# Minibinder mutants against a bacterial pyrroline-5-carboxylate reductase domain

The target was a bacterial protein containing a pyrroline-5-carboxylate reductase catalytic N-terminal domain.

Target sequence: MAKISIFGGRGMIGSQIAKLFARCGNEIDIIGRDYDGHELGNIVVLAVKFPDLAPLVETHGKHFAGKIVIDITNPISFANLDELLVPQGTSNAEILAGKLLQSQVVKGFNINFSDSLATCQVKGNPASLLFASDSQEAKQAIFAALANSGAKLVDAGKLQRARLLESAGLLLINLAVSGQIQRDGGLVII

Starting binder sequence: SDEKRTYRIDADDFDDEVIFEAFDYFVVLLLEGDRARVTLIDTVGNYISAVKKVDKKEREAGKLELDIDGEDEKYKLKAKLDGDKLVVTLTKKN

Predicted starting complex, target first:
């Protein structure tokens, strides 16, 4: 059993992540805009929209020291669905890790639609939850917290691979916009 | 108090797809044969959609109206040919 603190946990995707961890027997701490500085769980999920991420880190980042921090965002602009908002040769998760030097940053959940998290299924296959991080300890703690989820938990490698996960997120959003993926769809590792 | 966003496009530029941004979503209207699909999707994978069969009267009138209901969010899309413009309005119900 772990304690999971979820910023944005009342939003659509954040609430599904909260319910997923809760179904696995974890304690859930839902955090909105009114965070009072209380002690966070050992796993912190930043289920906020990409433009809100930098202000959240500036205001509350000191409370993440010693915590596993999961970045679920896709750095995407409505103005250009062919490019990510981060420079070539990096990722939002790597930038976040540079700002949170005392945290174990993990990229995850950014390629899963909320309906797939609700059921942990994609068209009769276990949903695939991919996590990238330079911390093996953080990935193992997340896998332990999700052991009974029914999902396929995938170690995607070092945090540099967040570049690939963010690109995959952009691709999946494009496929959803063009109607080629429905709300119960997604990528699966078989 | 409901909120509205209106988007206008030349009818000659319409190829069965309209994409615009409103309320922190990509808003996508697709005409697929005799059906219309509206999708609201954001940058973190929140996805609300609805599909409606477009009947003959709506097609002949150049009008479409469709409710898009999520768990805590409710929207209505209206699309209308008005001269040489396609006018698309998304209303957020509050």
């Amino acid at each position: 059993m772990a304690k999971i603190s979820i910023f944005g946990g009342r939003g659509m995707i954040g609430s599904q992540i909260a319910k997923l961890f809760a179904r696995c027997g974890n304690e859930i701490d839902i955090i909105g805009r009114d965070y009072d500085g209380h002690e966070l769980g050992n796993i912190v999920v930043l289920a906020v929209k990409f433009p809100d991420l930098a202000p959240l880190v500036e205001t509350h980042g000191k409370h993440f020291a010693g915590k596993i921090v999961i970045d679920i965002t896709n750095p995407i602009s409505f103005a250009n669905l062919d490019e990510l908002l981060v420079p070539q040769g990096t990722s939002n998760a790597e930038i976040l890790a540079g700002k949170l030097l005392q945290s174990q940053v993990v990229k995850g959940f950014n390629i899963n639609f909320s309906d797939s998290l609700a059921t942990c299924q994609v068209k009769g296959n276990p949903a695939s939850l991919l996590f990238a991080s330079d911390s093996q300890e953080a990935k193992q703690a997340i896998f332990a917290a999700l052991a009974n989820s029914g999902a396929k938990l995938v170690d995607a490698g070092k945090l540099q691979r967040a570049r690939l996960l963010e690109s995959a997120g952009l691709l999946l959003i494009n496929l959803a916009v063009s109607g080629q993926i429905q709300r119960d769809g997604g990528l699966v590792i078989i | 108090s409901d909120e509205k966003r209106t988007y206008r496009i030349d009818a000659d530029d319409f190829d069965d797809e309209v994409i615009f941004e409103a309320f922190d979503y990509f808003v996508v209207l697709l005409l697929e044969g005799d059906r219309a699909r509206v999708t609201l999707i954001d940058t973190v994978g929140n996805y609300i959609s609805a599909v409606k069969k477009v009947d003959k009267k709506e097609r002949e009138a150049g009008k479409l109206e469709l409710d898009i209901d999520g768990e805590d969010e409710k929207y209505k899309l209206k699309a209308k040919l008005d001269g040489d413009k396609l006018v698309v309005t998304l209303t957020k119900k509050n």

Every structure and every effect on binding described here was predicted by computation, not measured.

## 1. E21D and Y47H

With E21D and Y47H in place, the binder was predicted to match the starting design, which remained the current lead. On binder strand 2, Asp21 touched target Phe78 as Glu21 had. On strand 5, His47 kept the tyrosine's contacts with target Ala176 and Arg183, traded Gln182 for Phe113, and hydrogen-bonded to the backbone of Arg183 instead of Ile181. The smaller ring appeared to be an adequate substitute.

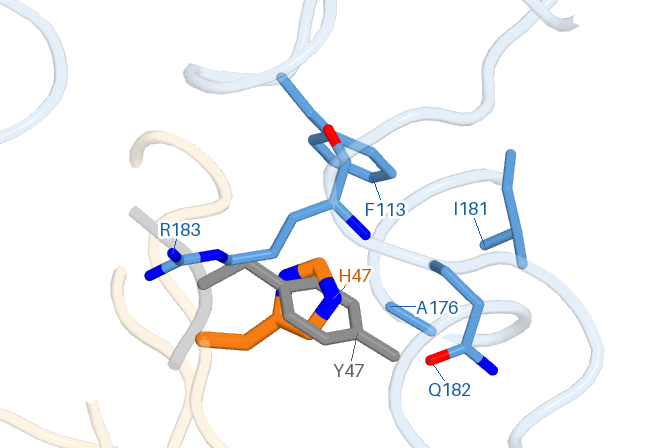
Y47H beside target Phe113, Ala176 and Ile181 to Arg183, with the old side chain gray, the new one orange and target residues blue. Throughout, dashed lines are the polar contacts of just the one model drawn; the text counts only contacts that most of the models share.

## 2. Y47E and E71R

As a result of Y47E and E71R, much of the predicted affinity was lost, and the mutant was discarded. It could not be placed reliably on the target. Glutamate removed the ring that had rested against target Ala176, Gln182 and Arg183, while arginine reversed a charge in a binder loop near target Gln16 and Lys19. Either replacement could have been responsible.

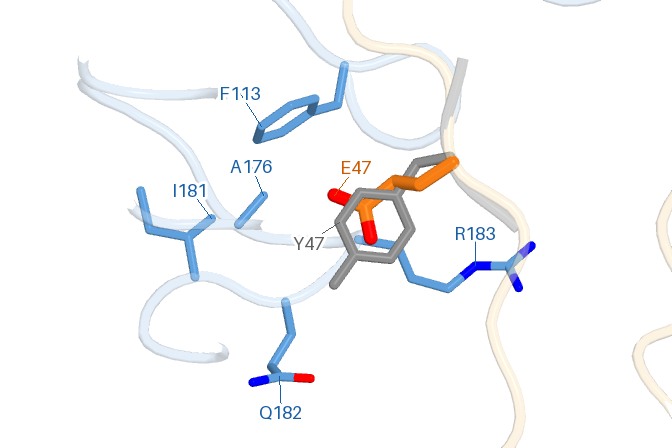
Y47E, laid onto the earlier design's pose, with target Phe113, Ala176 and Ile181 to Arg183.

## 3. E21R, T43D and E71D

The modeled complex suggested that E21R, T43D and E71D left binding about the same, so the current lead was retained. Binder Arg21 still touched target Phe78 despite the reversed charge. In a binder loop, Asp43 kept the threonine's contacts with target Asn74 and Ile76, reached Lys49 and hydrogen-bonded to the backbone of Phe50. Binder Asp71 formed a salt bridge with target Arg183. These added contacts brought no net benefit.

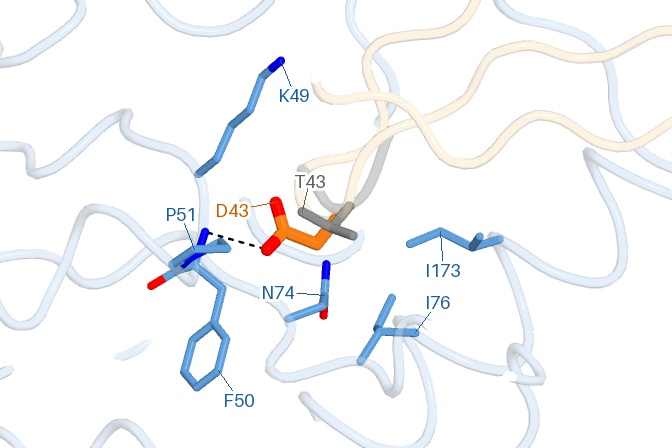
T43D among target Lys49, Phe50, Pro51, Asn74, Ile76 and Ile173.

## 4. E21D and E73Q

Carrying E21D and E73Q, the binder was predicted to underperform the current lead and was set aside. Its position on the target was uncertain. Binder Glu21 had touched target Phe78, but E21D had been tolerated in mutant 1, and binder Glu73, in a loop, had made no lasting contact. The contacts did not explain the decline.

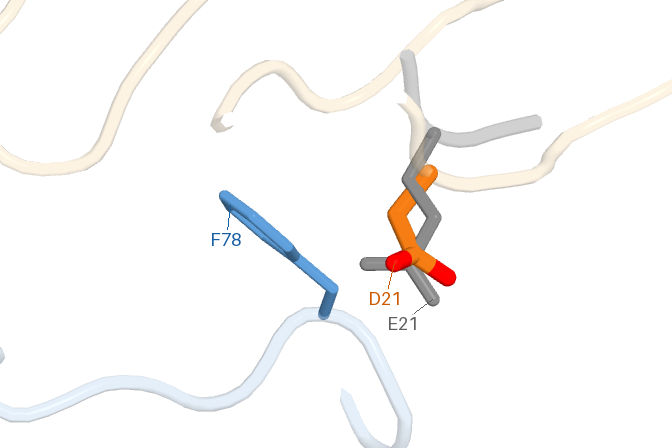
E21D next to target Phe78.

## 5. E17R and E71H

With E17R and E71H, predicted affinity was gained, and this mutant became the current lead. Binder Glu71 had only grazed target Gln16 and Lys19, whereas His71 lay against Met12, a plausible partner for a ring. Binder position 17, on strand 2, stayed peripheral, brushing target Ser178 instead of Val177. Hydrogen bonds also appeared from the backbones of binder Gly45 and Tyr47 to target Ser114, and from that of binder Asp24 to target Lys49. Neither replacement could be credited alone.

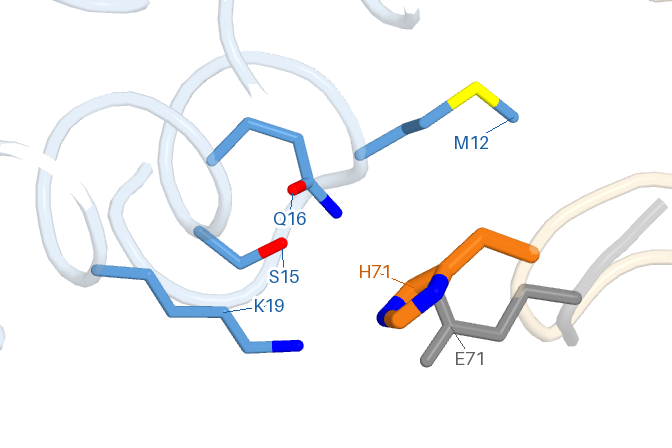
E71H near target Met12, Ser15, Gln16 and Lys19.

## 6. F26K and I48A

The model indicated that F26K and I48A greatly loosened binding, and neither was kept. On binder strand 3, Phe26 had covered a hydrophobic patch of target Phe78, Leu81, Ile173 and Val177. Lys26 reached only Phe78, and its charge probably suited that surface poorly. On strand 5, Ala48 lost the isoleucine's contact with target Met12. Binder Arg37 also lost its hydrogen bond to target Gln182.

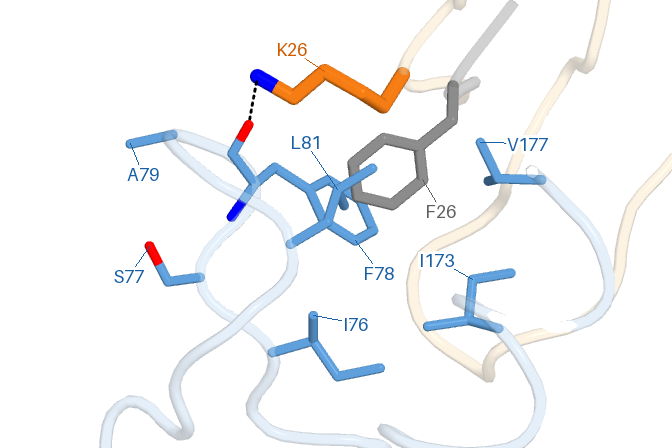
F26K with target Ile76 to Ala79, Leu81, Ile173 and Val177.

## 7. I19V and F26A

With I19V and F26A in place, the binder was predicted to outbind the current lead, and it took over that role. Binder Ala26 kept only target Phe78 and Leu81, while binder position 19, on strand 2, moved from target Val177 to Leu81. Binder Arg17, previously peripheral, now formed a salt bridge with target Asp82 and hydrogen bonds to Asn174 and the backbone of Asn80. The smaller side chains may have let the sheet settle where the arginine could reach these partners, outweighing the lost hydrophobic contact.

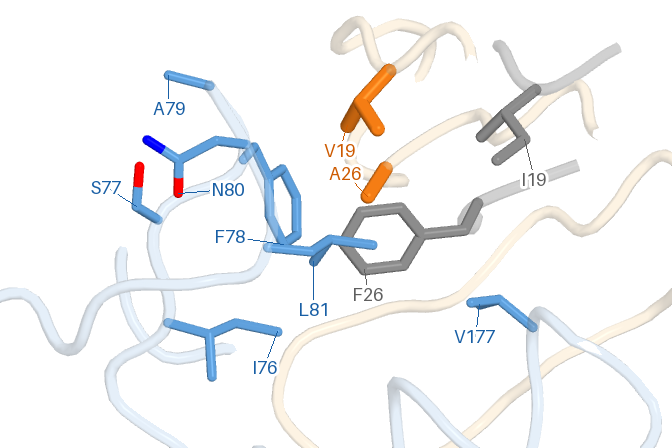
F26A and I19V against target Ile76 to Leu81 and Val177.

## 8. V44F, Y47F and H71D

As a result of V44F, Y47F and H71D, predicted affinity rose, and all three were carried forward. In a binder loop, Phe44 kept the valine's contacts with target Ile13 and Ile72 and exchanged Thr73 for Val48 and Lys49, suggesting room for a ring. Binder Phe47 stayed against target Phe113, Ala176 and Arg183 without the tyrosine's hydrogen bonds to the target backbone. Binder Asp71 left target Met12 and only skimmed Arg183, while binder Asp24 gained a salt bridge with target Lys49. The individual contributions were not separated.

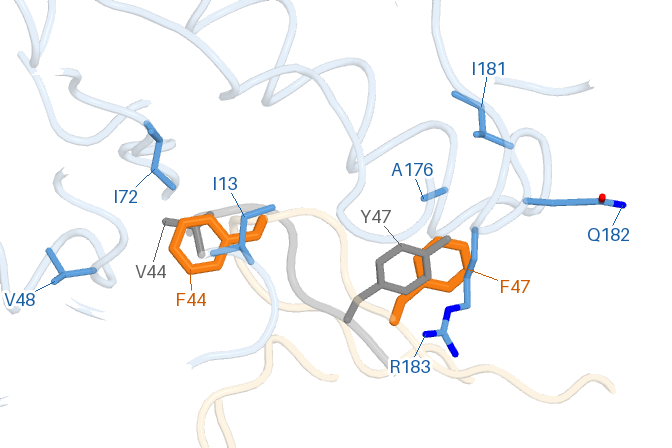
V44F and Y47F with target Ile13, Val48, Ile72, Ala176 and Ile181 to Arg183.

## 9. E32Q and F44H

The modeled complex suggested that E32Q and F44H tightened binding, making this mutant the current lead. Binder His44 retained target Ile13 and Ile72, gave up Val48 and Lys49, and reached Asn110. Its side chain hydrogen-bonded to the backbone of Ile72, and its own backbone paired with that of target Ser114. A ring able to hydrogen-bond plausibly suited this partly polar site. Binder position 32, on strand 3, went from grazing target Ser178 to no lasting contact, though an effect of removing its charge could not be excluded.

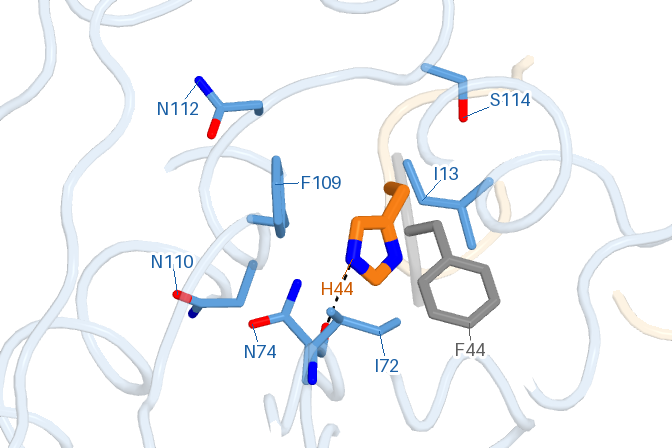
F44H among target Ile13, Ile72, Asn74, Phe109, Asn110, Asn112 and Ser114.

## 10. A26L and R37A

With A26L and R37A, the binder was predicted to fall far short of the current lead, and both were dropped. Binder Leu26 kept target Phe78 but touched Val177 instead of Leu81. On strand 4, Ala37 lost the arginine's contacts with target Ser178 and Gly179. Binder Arg17 was separated from target Asn80, Asp82 and Asn174, possibly because the bulkier leucine pushed the sheet out of position.

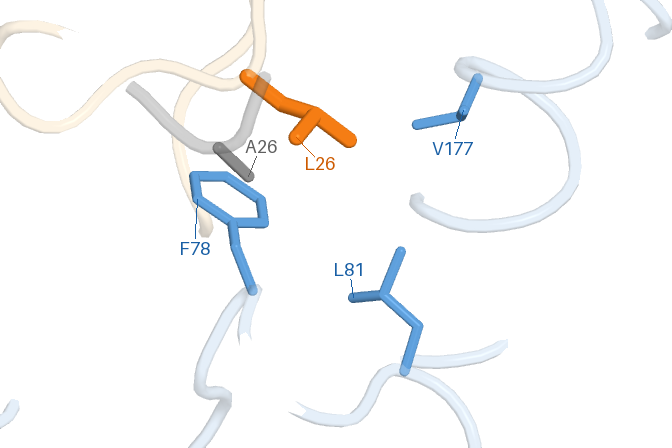
A26L beside target Phe78, Leu81 and Val177.

## 11. R17K and L30F

Following R17K and L30F, predicted affinity fell, and the current lead stood. Binder Lys17 preserved the salt bridge with target Asp82 but not the hydrogen bonds to Asn80 and Asn174, consistent with an amine reaching fewer partners than arginine's broad guanidinium group. On binder strand 3, Leu30 had rested on target Ser178, whereas Phe30 only brushed Val177 and Ser178. Both changes may have contributed.

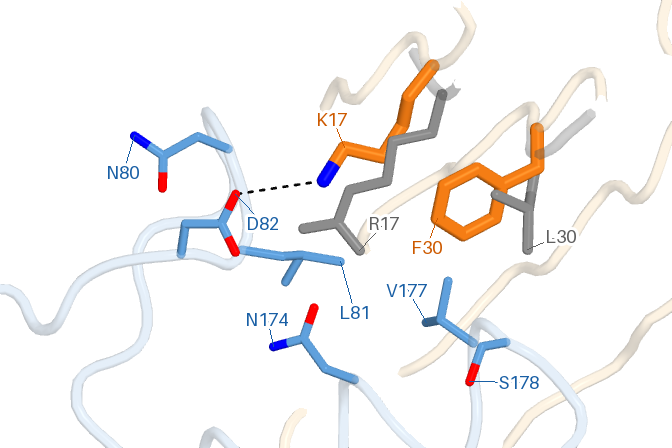
R17K and L30F with target Asn80 to Asp82, Asn174, Val177 and Ser178.

## 12. Y25R and R37A

According to the model, Y25R and R37A weakened binding, so neither was adopted. Binder position 25, on strand 3, made only glancing contact with target Phe78 before and after. Binder Ala37 again lost target Ser178 and Gly179, and binder Leu30 also left Ser178, making R37A the likelier cause. Binder Arg17 kept its partners here, which pointed to A26L as the source of their loss in mutant 10.

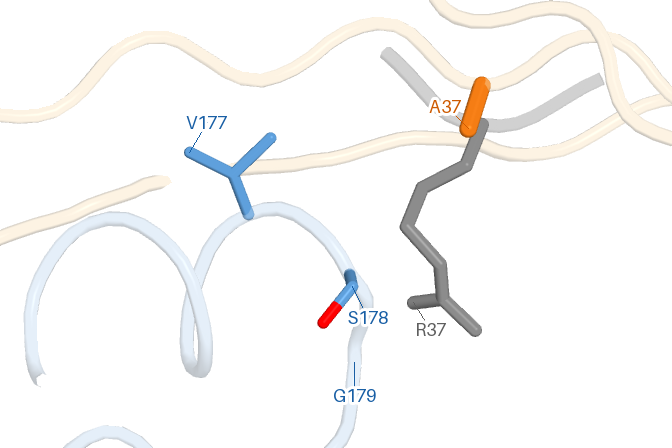
R37A near target Val177, Ser178 and Gly179.

## 13. R17I and H44Y

With R17I and H44Y in place, the binder was predicted to bind far less well than the current lead and was not pursued. Binder Ile17, unable to form side-chain salt bridges or hydrogen bonds, lost target Asn80, Asp82 and Asn174. Binder Tyr44 still touched target Ile13 and Ile72, but hydrogen-bonded to the backbones of Val48 and Lys49 instead of Ile72 and Ser114. Both polar anchors changed together, so the loss could not be apportioned.

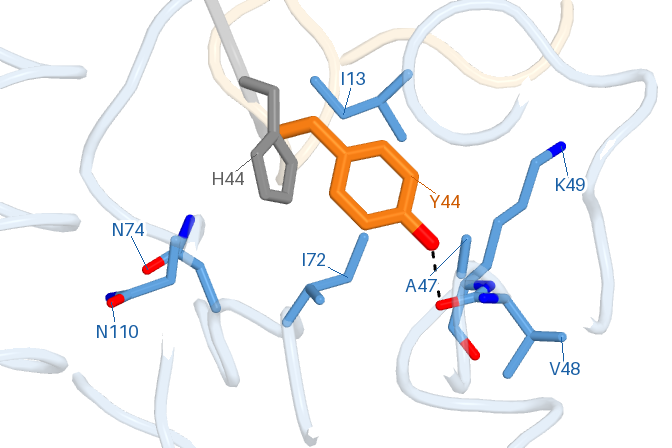
H44Y among target Ile13, Ala47 to Lys49, Ile72, Asn74 and Asn110.

## 14. E21Y and A26I

As a result of E21Y and A26I, predicted affinity dropped sharply, leaving the current lead unchanged. Binder Tyr21 touched target Phe78 as the glutamate had, and binder Ile26 added target Val177 to Phe78 and Leu81. However, the binder shifted on the target, and its Arg17 again lost target Asn80, Asp82 and Asn174. The parallel with A26L suggested that bulk at position 26 displaced the arginine, although E21Y may have played a part.

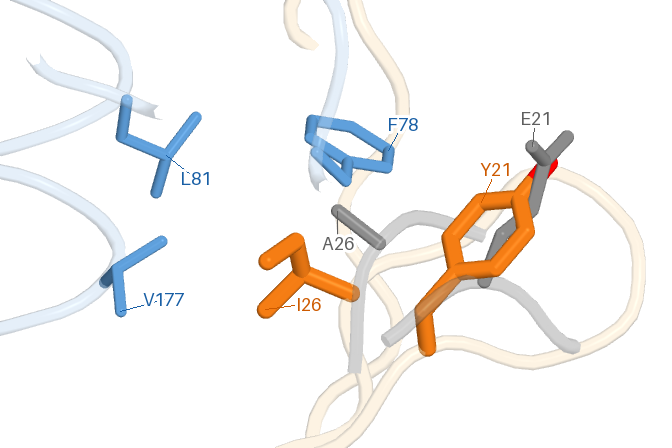
A26I and E21Y beside target Phe78, Leu81 and Val177.

## 15. V19I and L30H

The modeled complex suggested that V19I and L30H loosened binding, and they were not retained. Binder Ile19 kept target Asn80 and Leu81 but lost Ala79, and the neighboring binder Ala26 lost target Leu81. Binder His30 touched target Ser178 as the leucine had. The extra carbon at position 19 may have disturbed a close fit, but its effect was not isolated.

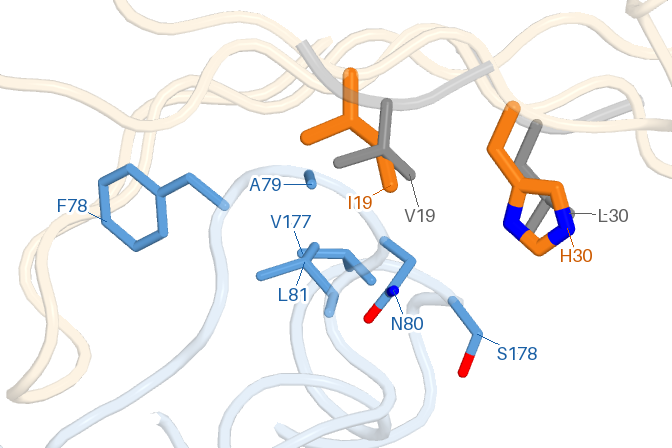
V19I and L30H with target Phe78 to Leu81, Val177 and Ser178.

## The final design and what the predictions favor

Mutant 9 was the best design overall. It differed from the start by E17R, I19V, F26A, E32Q, V44H, Y47F and E71D, had a confidently modeled interface, and was predicted to bind far better.

Final binder sequence: SDEKRTYRIDADDFDDRVVFEAFDYAVVLLLQGDRARVTLIDTHGNFISAVKKVDKKEREAGKLELDIDGDDEKYKLKAKLDGDKLVVTLTKKN

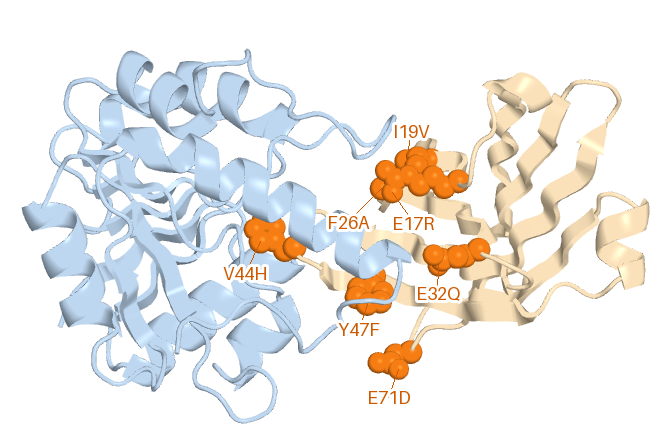
The final complex, with the target pale blue, the binder pale orange and the side chains that differ from the start as orange spheres.

Because replacements were always made in combination, the preferences at individual positions remain inferences. The predictions favored arginine at binder position 17, bridging target Asn80, Asp82 and Asn174, together with small nonpolar residues, Val19 and Ala26, against the target loop from Phe78 to Leu81. They also favored histidine at binder position 44, beside target Ile13 and Ile72, and a ring at position 47, against target Ala176 and Arg183. Binder Val28, Leu30, Arg37, Thr39 and Ile41 covered the target surface from Ile173 to Gly179, and binder Asp24 paired with target Lys49.

Mutants fared worse in the predictions when they carried lysine, leucine or isoleucine at binder position 26, isoleucine restored at 19, tyrosine at 44 or glutamate at 47, or when Arg17, Leu30 or Arg37 was replaced. Above all, the predictions favored keeping the side chains facing target Phe78 and Leu81 small enough for binder Arg17 to reach its polar partners.